# Mutating a minibinder against signal peptidase I

Target, signal peptidase I from Gammaproteobacteria: MLQGMIYSNETALWKSILHNQKQAWLKMHSGSMSPLMPTGAYIFVKYLEHKKIRVGDIVLYIDENQLVAHRILKVNTAKNQCLQGGDSSPITSIISIDNIIGVIEKIKVNDKEFDISDHHGLSLIITLSSLLITYVRPFSPKAGHLLHRVKIRLVHKIVKYLL

Starting binder: SVLPLPYSLVDPSADGEQSKAALRASVEEFVQNQGPLTEDERQEVKAVVRAAFQNLSPEEIDAILDEIFEEFRRRQ

All structures and outcomes here come from computed predictions, not from measurements.

## Design 1

Claim: a binder with leucine 5 to tyrosine, proline 6 to valine and serine 26 to tyrosine binds about as well as the starting one. True or false?

Result: False; predicted binding is far worse. Originally, the two loop residues contact target His29 and Leu26, and Ser26 in helix 1 rests against target Ile17. The variant cannot be placed reliably, and no single mutation can be blamed.

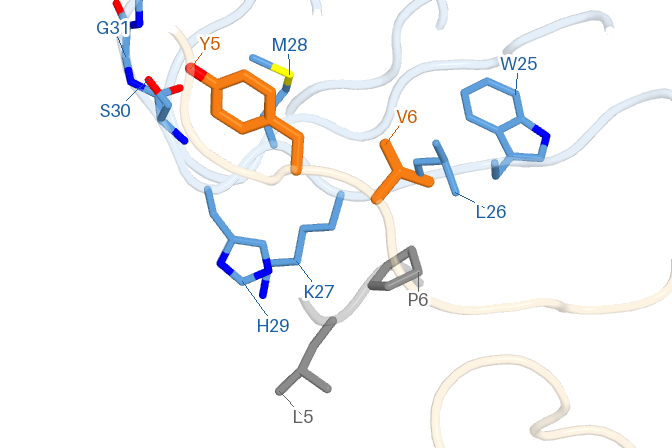
Leucine 5 to tyrosine and proline 6 to valine, overlaid on the earlier pose near target Leu26 and His29 (old side chains gray, new orange, target blue). Here and below, any dashes link polar atoms that lie close in one sampled model; the discussion ignores those that don't recur across predictions.

## Design 2

Does combining serine 1 to asparagine, tyrosine 7 to glutamine and alanine 22 to phenylalanine outperform the current lead, still the starting binder?

Result: No; predicted performance is on par. The binder shifts, Asn1 trades a hydrogen bond to target Ser32 for bonds to His29 and Gln66, and Phe22 meets target Asn20 and Gln21. None of the mutations is kept.

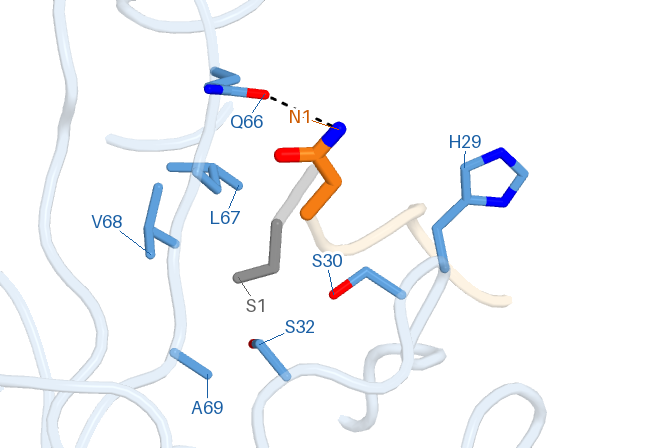
Serine 1 to asparagine, with target His29, Ser32 and Gln66.

## Design 3

Does alanine 14 to glutamine improve or worsen binding?

Result: Neither; the prediction looks neutral, so the lead stands. The longer loop side chain only grazes target Gln21, where alanine has no stable contact.

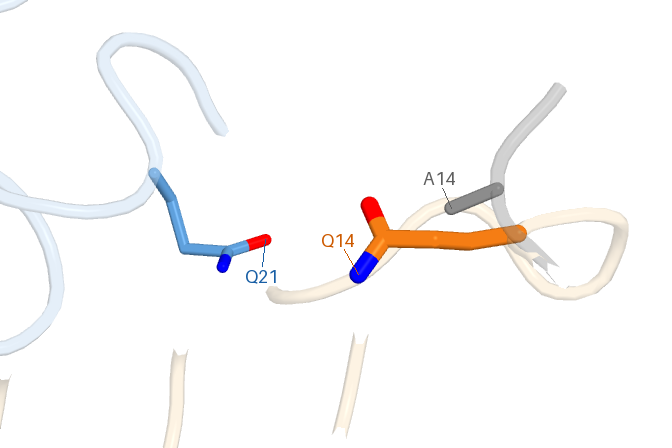
Alanine 14 to glutamine, with target Gln21.

## Design 4

Would leucine 9 to tyrosine with alanine 22 to asparagine be a step backward?

Result: No, a predicted step forward, and this becomes the lead. In helix 1, Asn22 settles against target Gln21, which alanine only brushes; an amide may suit that polar neighbor. Loop position 9 loses its faint contact with target Trp25. Neither mutation is tested alone.

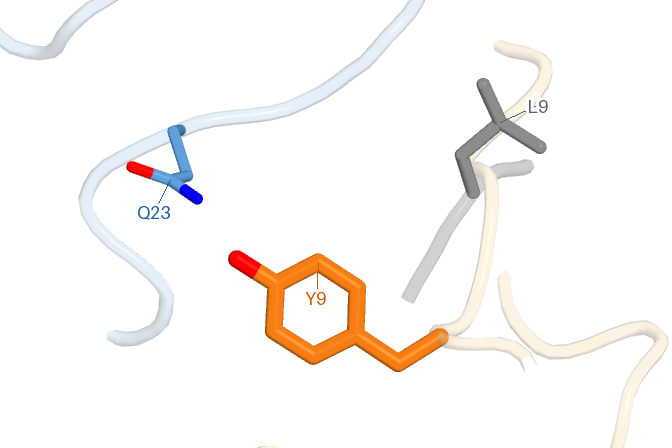
Leucine 9 to tyrosine near target Gln23, with the old binder overlaid on the new pose.

## Design 5

True or false: serine 26 to isoleucine with glutamine 34 to lysine changes the lead's binding very little.

Result: False; predicted binding deteriorates sharply. Lys34 in helix 1 loses glutamine's hydrogen bonds to target Asn9 and the target's Tyr7 backbone. Binder Glu29 also loses its bonds to target His19 and Asn20, perhaps displaced by the branched Ile26.

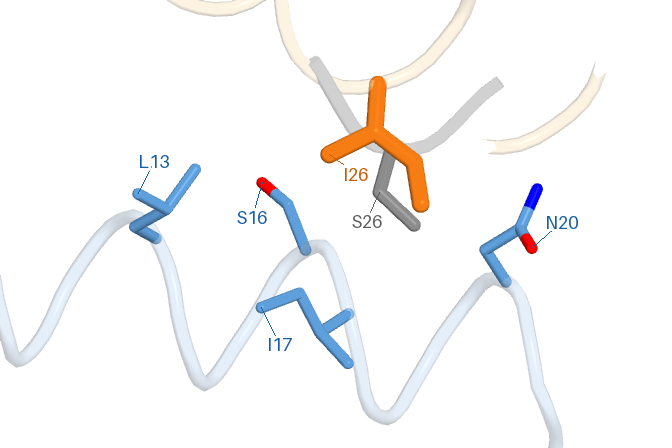
Serine 26 to isoleucine, with target Ser16, Ile17 and Asn20.

## Design 6

What is the expected outcome of serine 26 to aspartate?

Result: Binding is likely much impaired relative to the lead, and no dependable pose emerges. Serine lies against target Ser16 and Ile17, where burying a charge is probably costly.

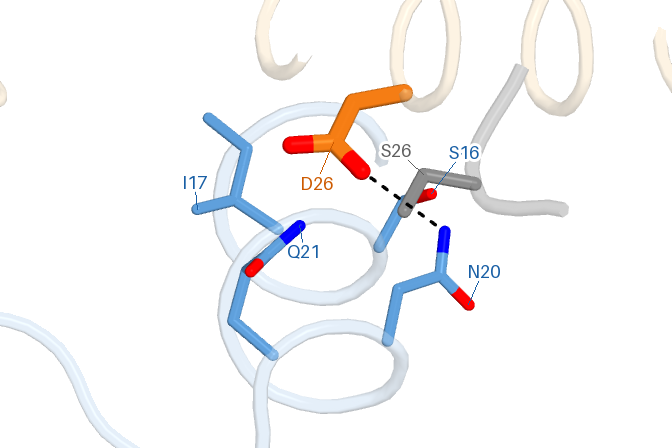
Serine 26 to aspartate, with target Ser16, Ile17 and Asn20.

## Design 7

Claim: alanine 25 to glutamine with valine 49 to tryptophan roughly matches the lead. True or false?

Result: False; modelled binding is far worse. Position 25 still contacts target Asn20. In helix 2, Trp49 presses on target Leu13 and Ile17, while binder Ser26 loses Ile17. The large ring may crowd helix 1 aside.

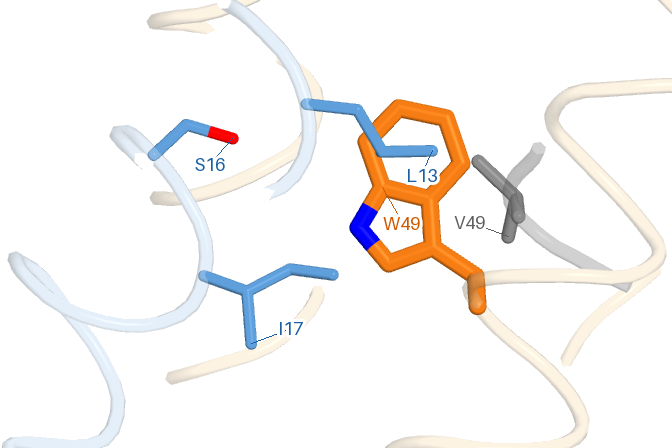
Valine 49 to tryptophan, with target Leu13 and Ile17.

## Design 8

Is it correct that glutamate 29 to histidine outperforms the current lead?

Result: No; it is predicted to underperform badly. From helix 1, glutamate hydrogen-bonds to target His19 and Asn20, whereas histidine bonds to Ser16 instead. The ring apparently cannot bridge that pair as the carboxylate does.

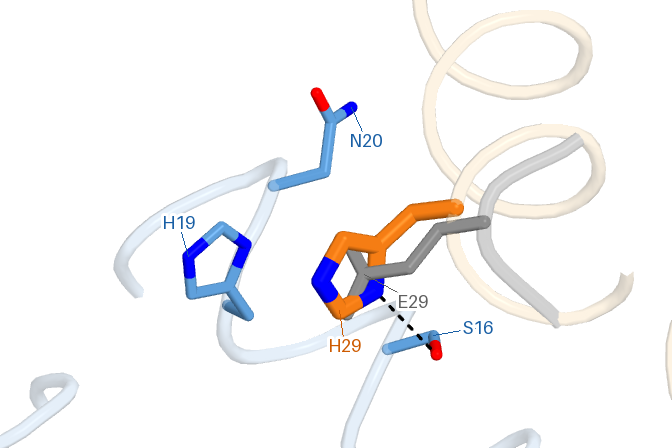
Glutamate 29 to histidine, with target Ser16, His19 and Asn20.

## Design 9

Do proline 4 to arginine, alanine 14 to glutamine and serine 26 to alanine together improve or worsen binding?

Result: They improve predicted binding, and all three carry forward. In the loop, Arg4 gains a backbone pairing with target Lys27, and Gln14 hydrogen-bonds to target Gln21. Small, nonpolar Ala26 keeps target Ser16 and Ile17 and adds Asn20. Credit cannot be divided, though Gln14 alone is neutral in design 3.

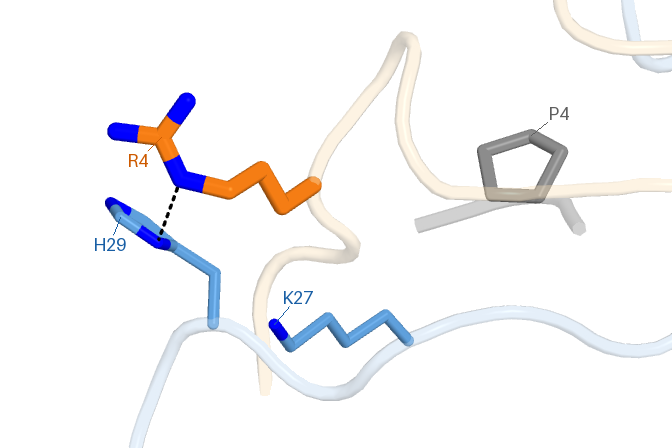
Proline 4 to arginine near target Lys27 and His29, with the old binder overlaid on the new pose.

## Design 10

Would proline 6 to leucine, glutamine 34 to glutamate and valine 49 to leucine be a step backward?

Result: Yes, predicted binding worsens greatly. The binder shifts, and Glu34 loses the bonds to target Tyr7 and Asn9. Leu6 newly reaches target Leu67, while Leu49 retains valine's contact with target Leu13.

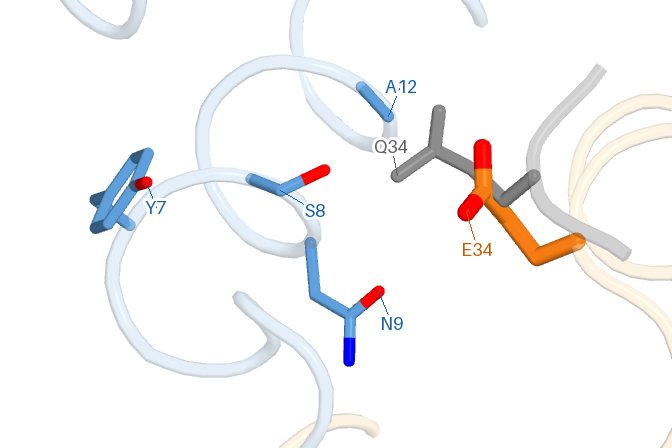
Glutamine 34 to glutamate, with target Tyr7, Asn9 and Ala12.

## Design 11

True or false: proline 6 to leucine alone changes binding very little.

Result: False; computed binding deteriorates. Leucine gains contact with target His29, but binder Val2 loses its backbone bond there, and binder Leu3 leaves target Leu26 and Ile43. Proline, without lasting contacts in this lead, may hold the loop in shape.

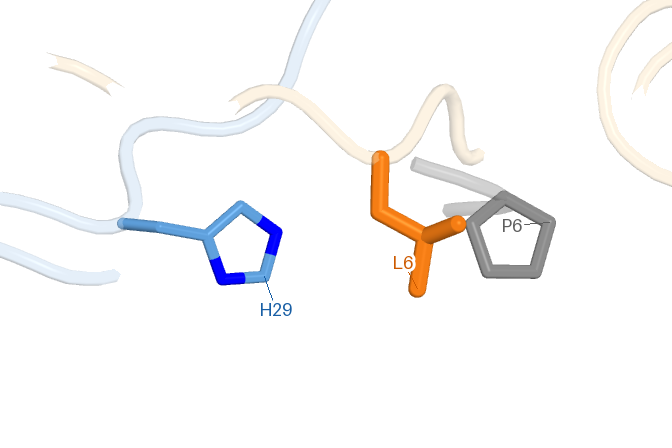
Proline 6 to leucine, with target His29.

## Design 12

What is expected from tyrosine 9 to leucine, asparagine 22 to alanine and alanine 26 to lysine?

Result: Binding is likely severely impaired, with no trustworthy pose. In the current lead, Tyr9 lies against target Trp25 and Tyr42 and hydrogen-bonds to Lys108, while Asn22 bonds to target Gln21. Both side chains are replaced, and lysine probably fits alanine's snug site poorly.

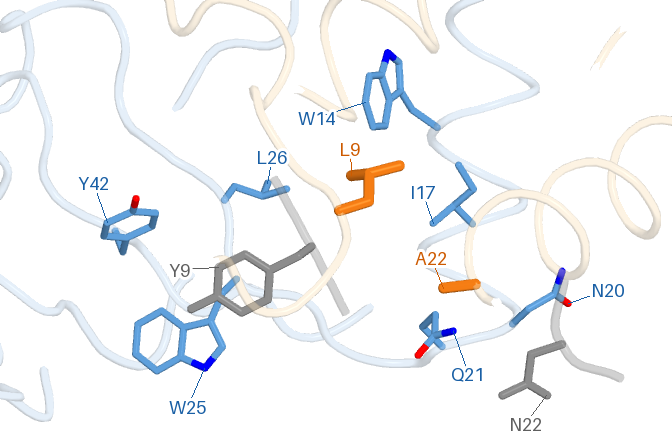
Tyrosine 9 to leucine and asparagine 22 to alanine, with target Gln21, Trp25 and Tyr42.

## Design 13

Claim: asparagine 33 to glutamate with glutamine 34 to glutamate leaves binding about equal to the lead's. True or false?

Result: False; predicted binding is worse. Position 33 in helix 1 has no stable contact either way, while Glu34 again loses the bonds to target Tyr7 and Asn9.

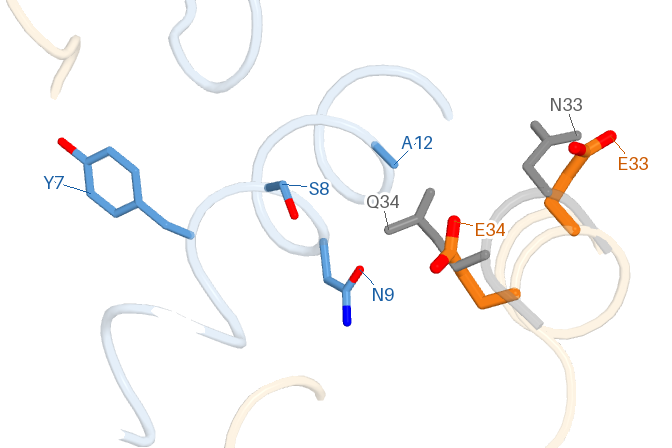
Asparagine 33 and glutamine 34 to glutamate, with target Tyr7, Asn9 and Ala12.

## Design 14

Does asparagine 33 to glutamate alone outperform the current lead?

Result: No; it is predicted to be on par and is not kept. Glu33 merely skims target Lys15 and Ser16. This implicates Glu34 in the previous loss, plausibly because glutamate lacks glutamine's hydrogen-bond donor.

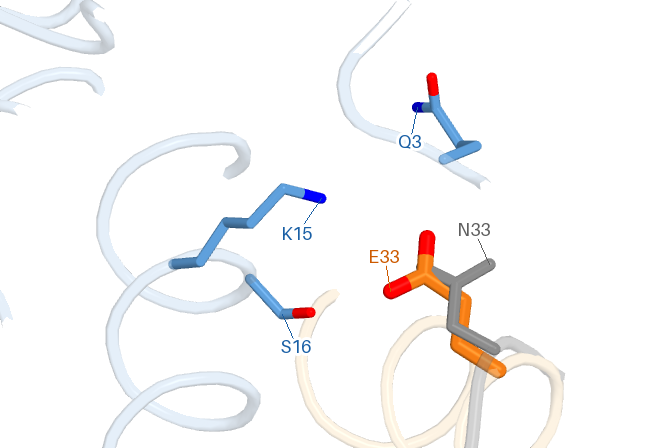
Asparagine 33 to glutamate, with target Lys15 and Ser16.

## Design 15

Do arginine 4 to glutamate, alanine 25 to leucine and glutamate 29 to serine improve or worsen binding?

Result: They worsen it greatly in the prediction. The pose moves, Glu4 loses the backbone pairing with target Lys27, and Leu25 hardly reaches target Asn20. Ser29 seems too short to bond with target His19 and Asn20.

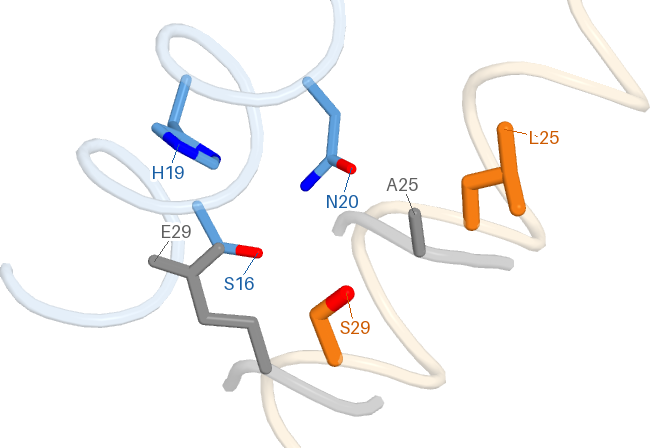
Glutamate 29 to serine and alanine 25 to leucine, with target Ser16, His19 and Asn20.

## Design 16

Would valine 10 to glutamate with glutamate 29 to lysine be a step backward?

Result: Yes, a large predicted one. In a shifted pose, loop position 10 moves from target Gln21 to Trp25 and Tyr42. Lys29 reverses the charge and bonds to target His19 but not Asn20, again suggesting that bridging both matters.

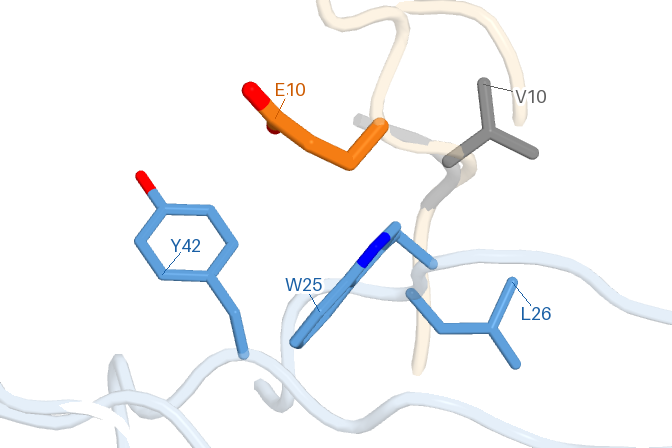
Valine 10 to glutamate near target Trp25 and Tyr42, with the old binder overlaid on the new pose.

## Design 17

True or false: serine 8 to glycine changes binding very little.

Result: False; predicted binding improves, giving a new lead. Serine contacts target Trp14 and Leu26 and bonds to the Lys27 backbone, whereas glycine makes only glancing contacts. These losses do not explain the gain; added loop flexibility is one possibility.

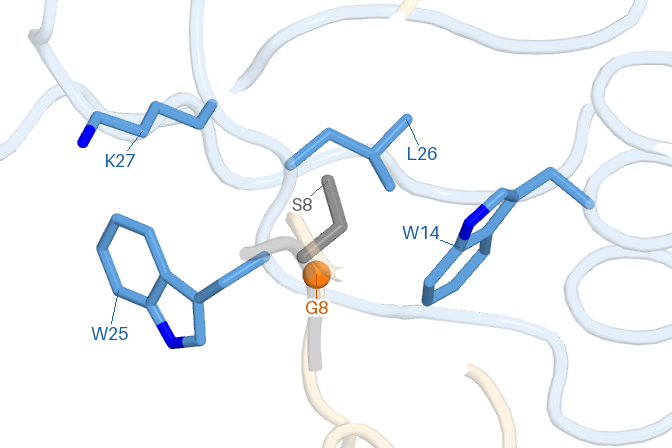
Serine 8 to glycine, with target Trp14, Leu26 and Lys27.

## Design 18

What is expected from glutamine 14 to histidine with glutamate 41 to serine?

Result: Binding is likely impaired relative to the lead. His14 loses the hydrogen bond to target Gln21, while Ser41 in helix 2 keeps one to target Asn9. Either the lost bond or the lost charge could be responsible.

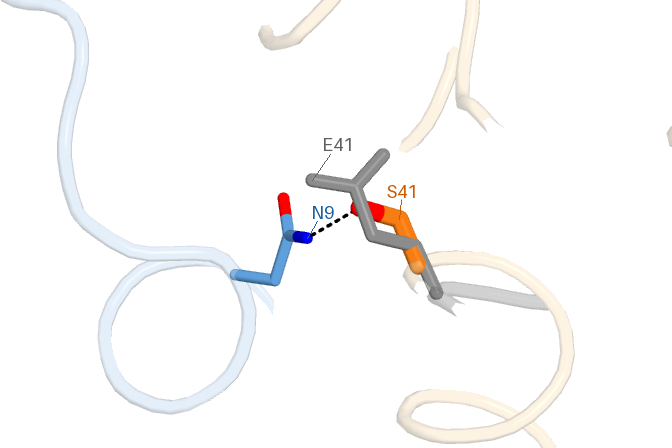
Glutamate 41 to serine, with target Asn9.

## What this target wants

The best binder overall is design 17, predicted to bind far better than the start: SVLRLPYGYVDPSQDGEQSKANLRAAVEEFVQNQGPLTEDERQEVKAVVRAAFQNLSPEEIDAILDEIFEEFRRRQ

It carries Arg4, Gly8, Tyr9, Gln14, Asn22 and Ala26, and its interface is modelled with confidence.

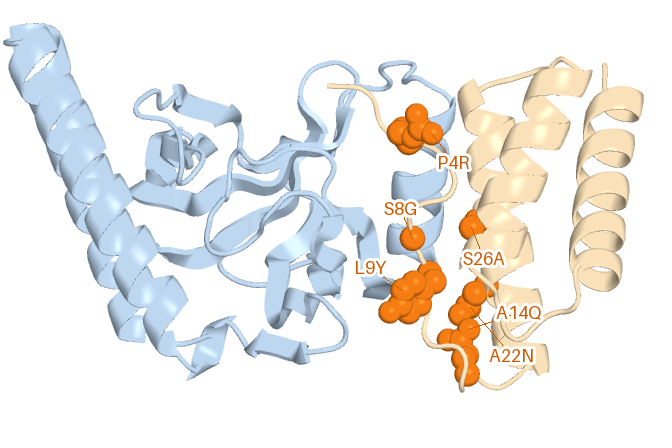
The final complex, with the target pale blue, the binder pale orange and mutated side chains as orange spheres.

In helix 1, the predictions favor a small, uncharged residue at 26 against target Ile17, glutamate at 29 bridging target His19 and Asn20, and glutamine at 34 bonding to target Tyr7 and Asn9. The binder's hydrophobic Phe30, Val45, Val48 and Ala52 cover target Leu13 and Trp14, though none is tested by mutation.

In the loop, they favor backbone pairing with target Trp25 and Lys27, with proline at 6 and glycine at 8. Tyr9 against target Trp25 and Tyr42, and amides at 14 and 22 facing target Gln21, appear useful but improve the design only in combinations.

The predictions argue against bulk or charge at 26, replacing Glu29 or Gln34, and leucine at 6. Larger residues at 49 are also suspect, although they are tried only alongside other mutations.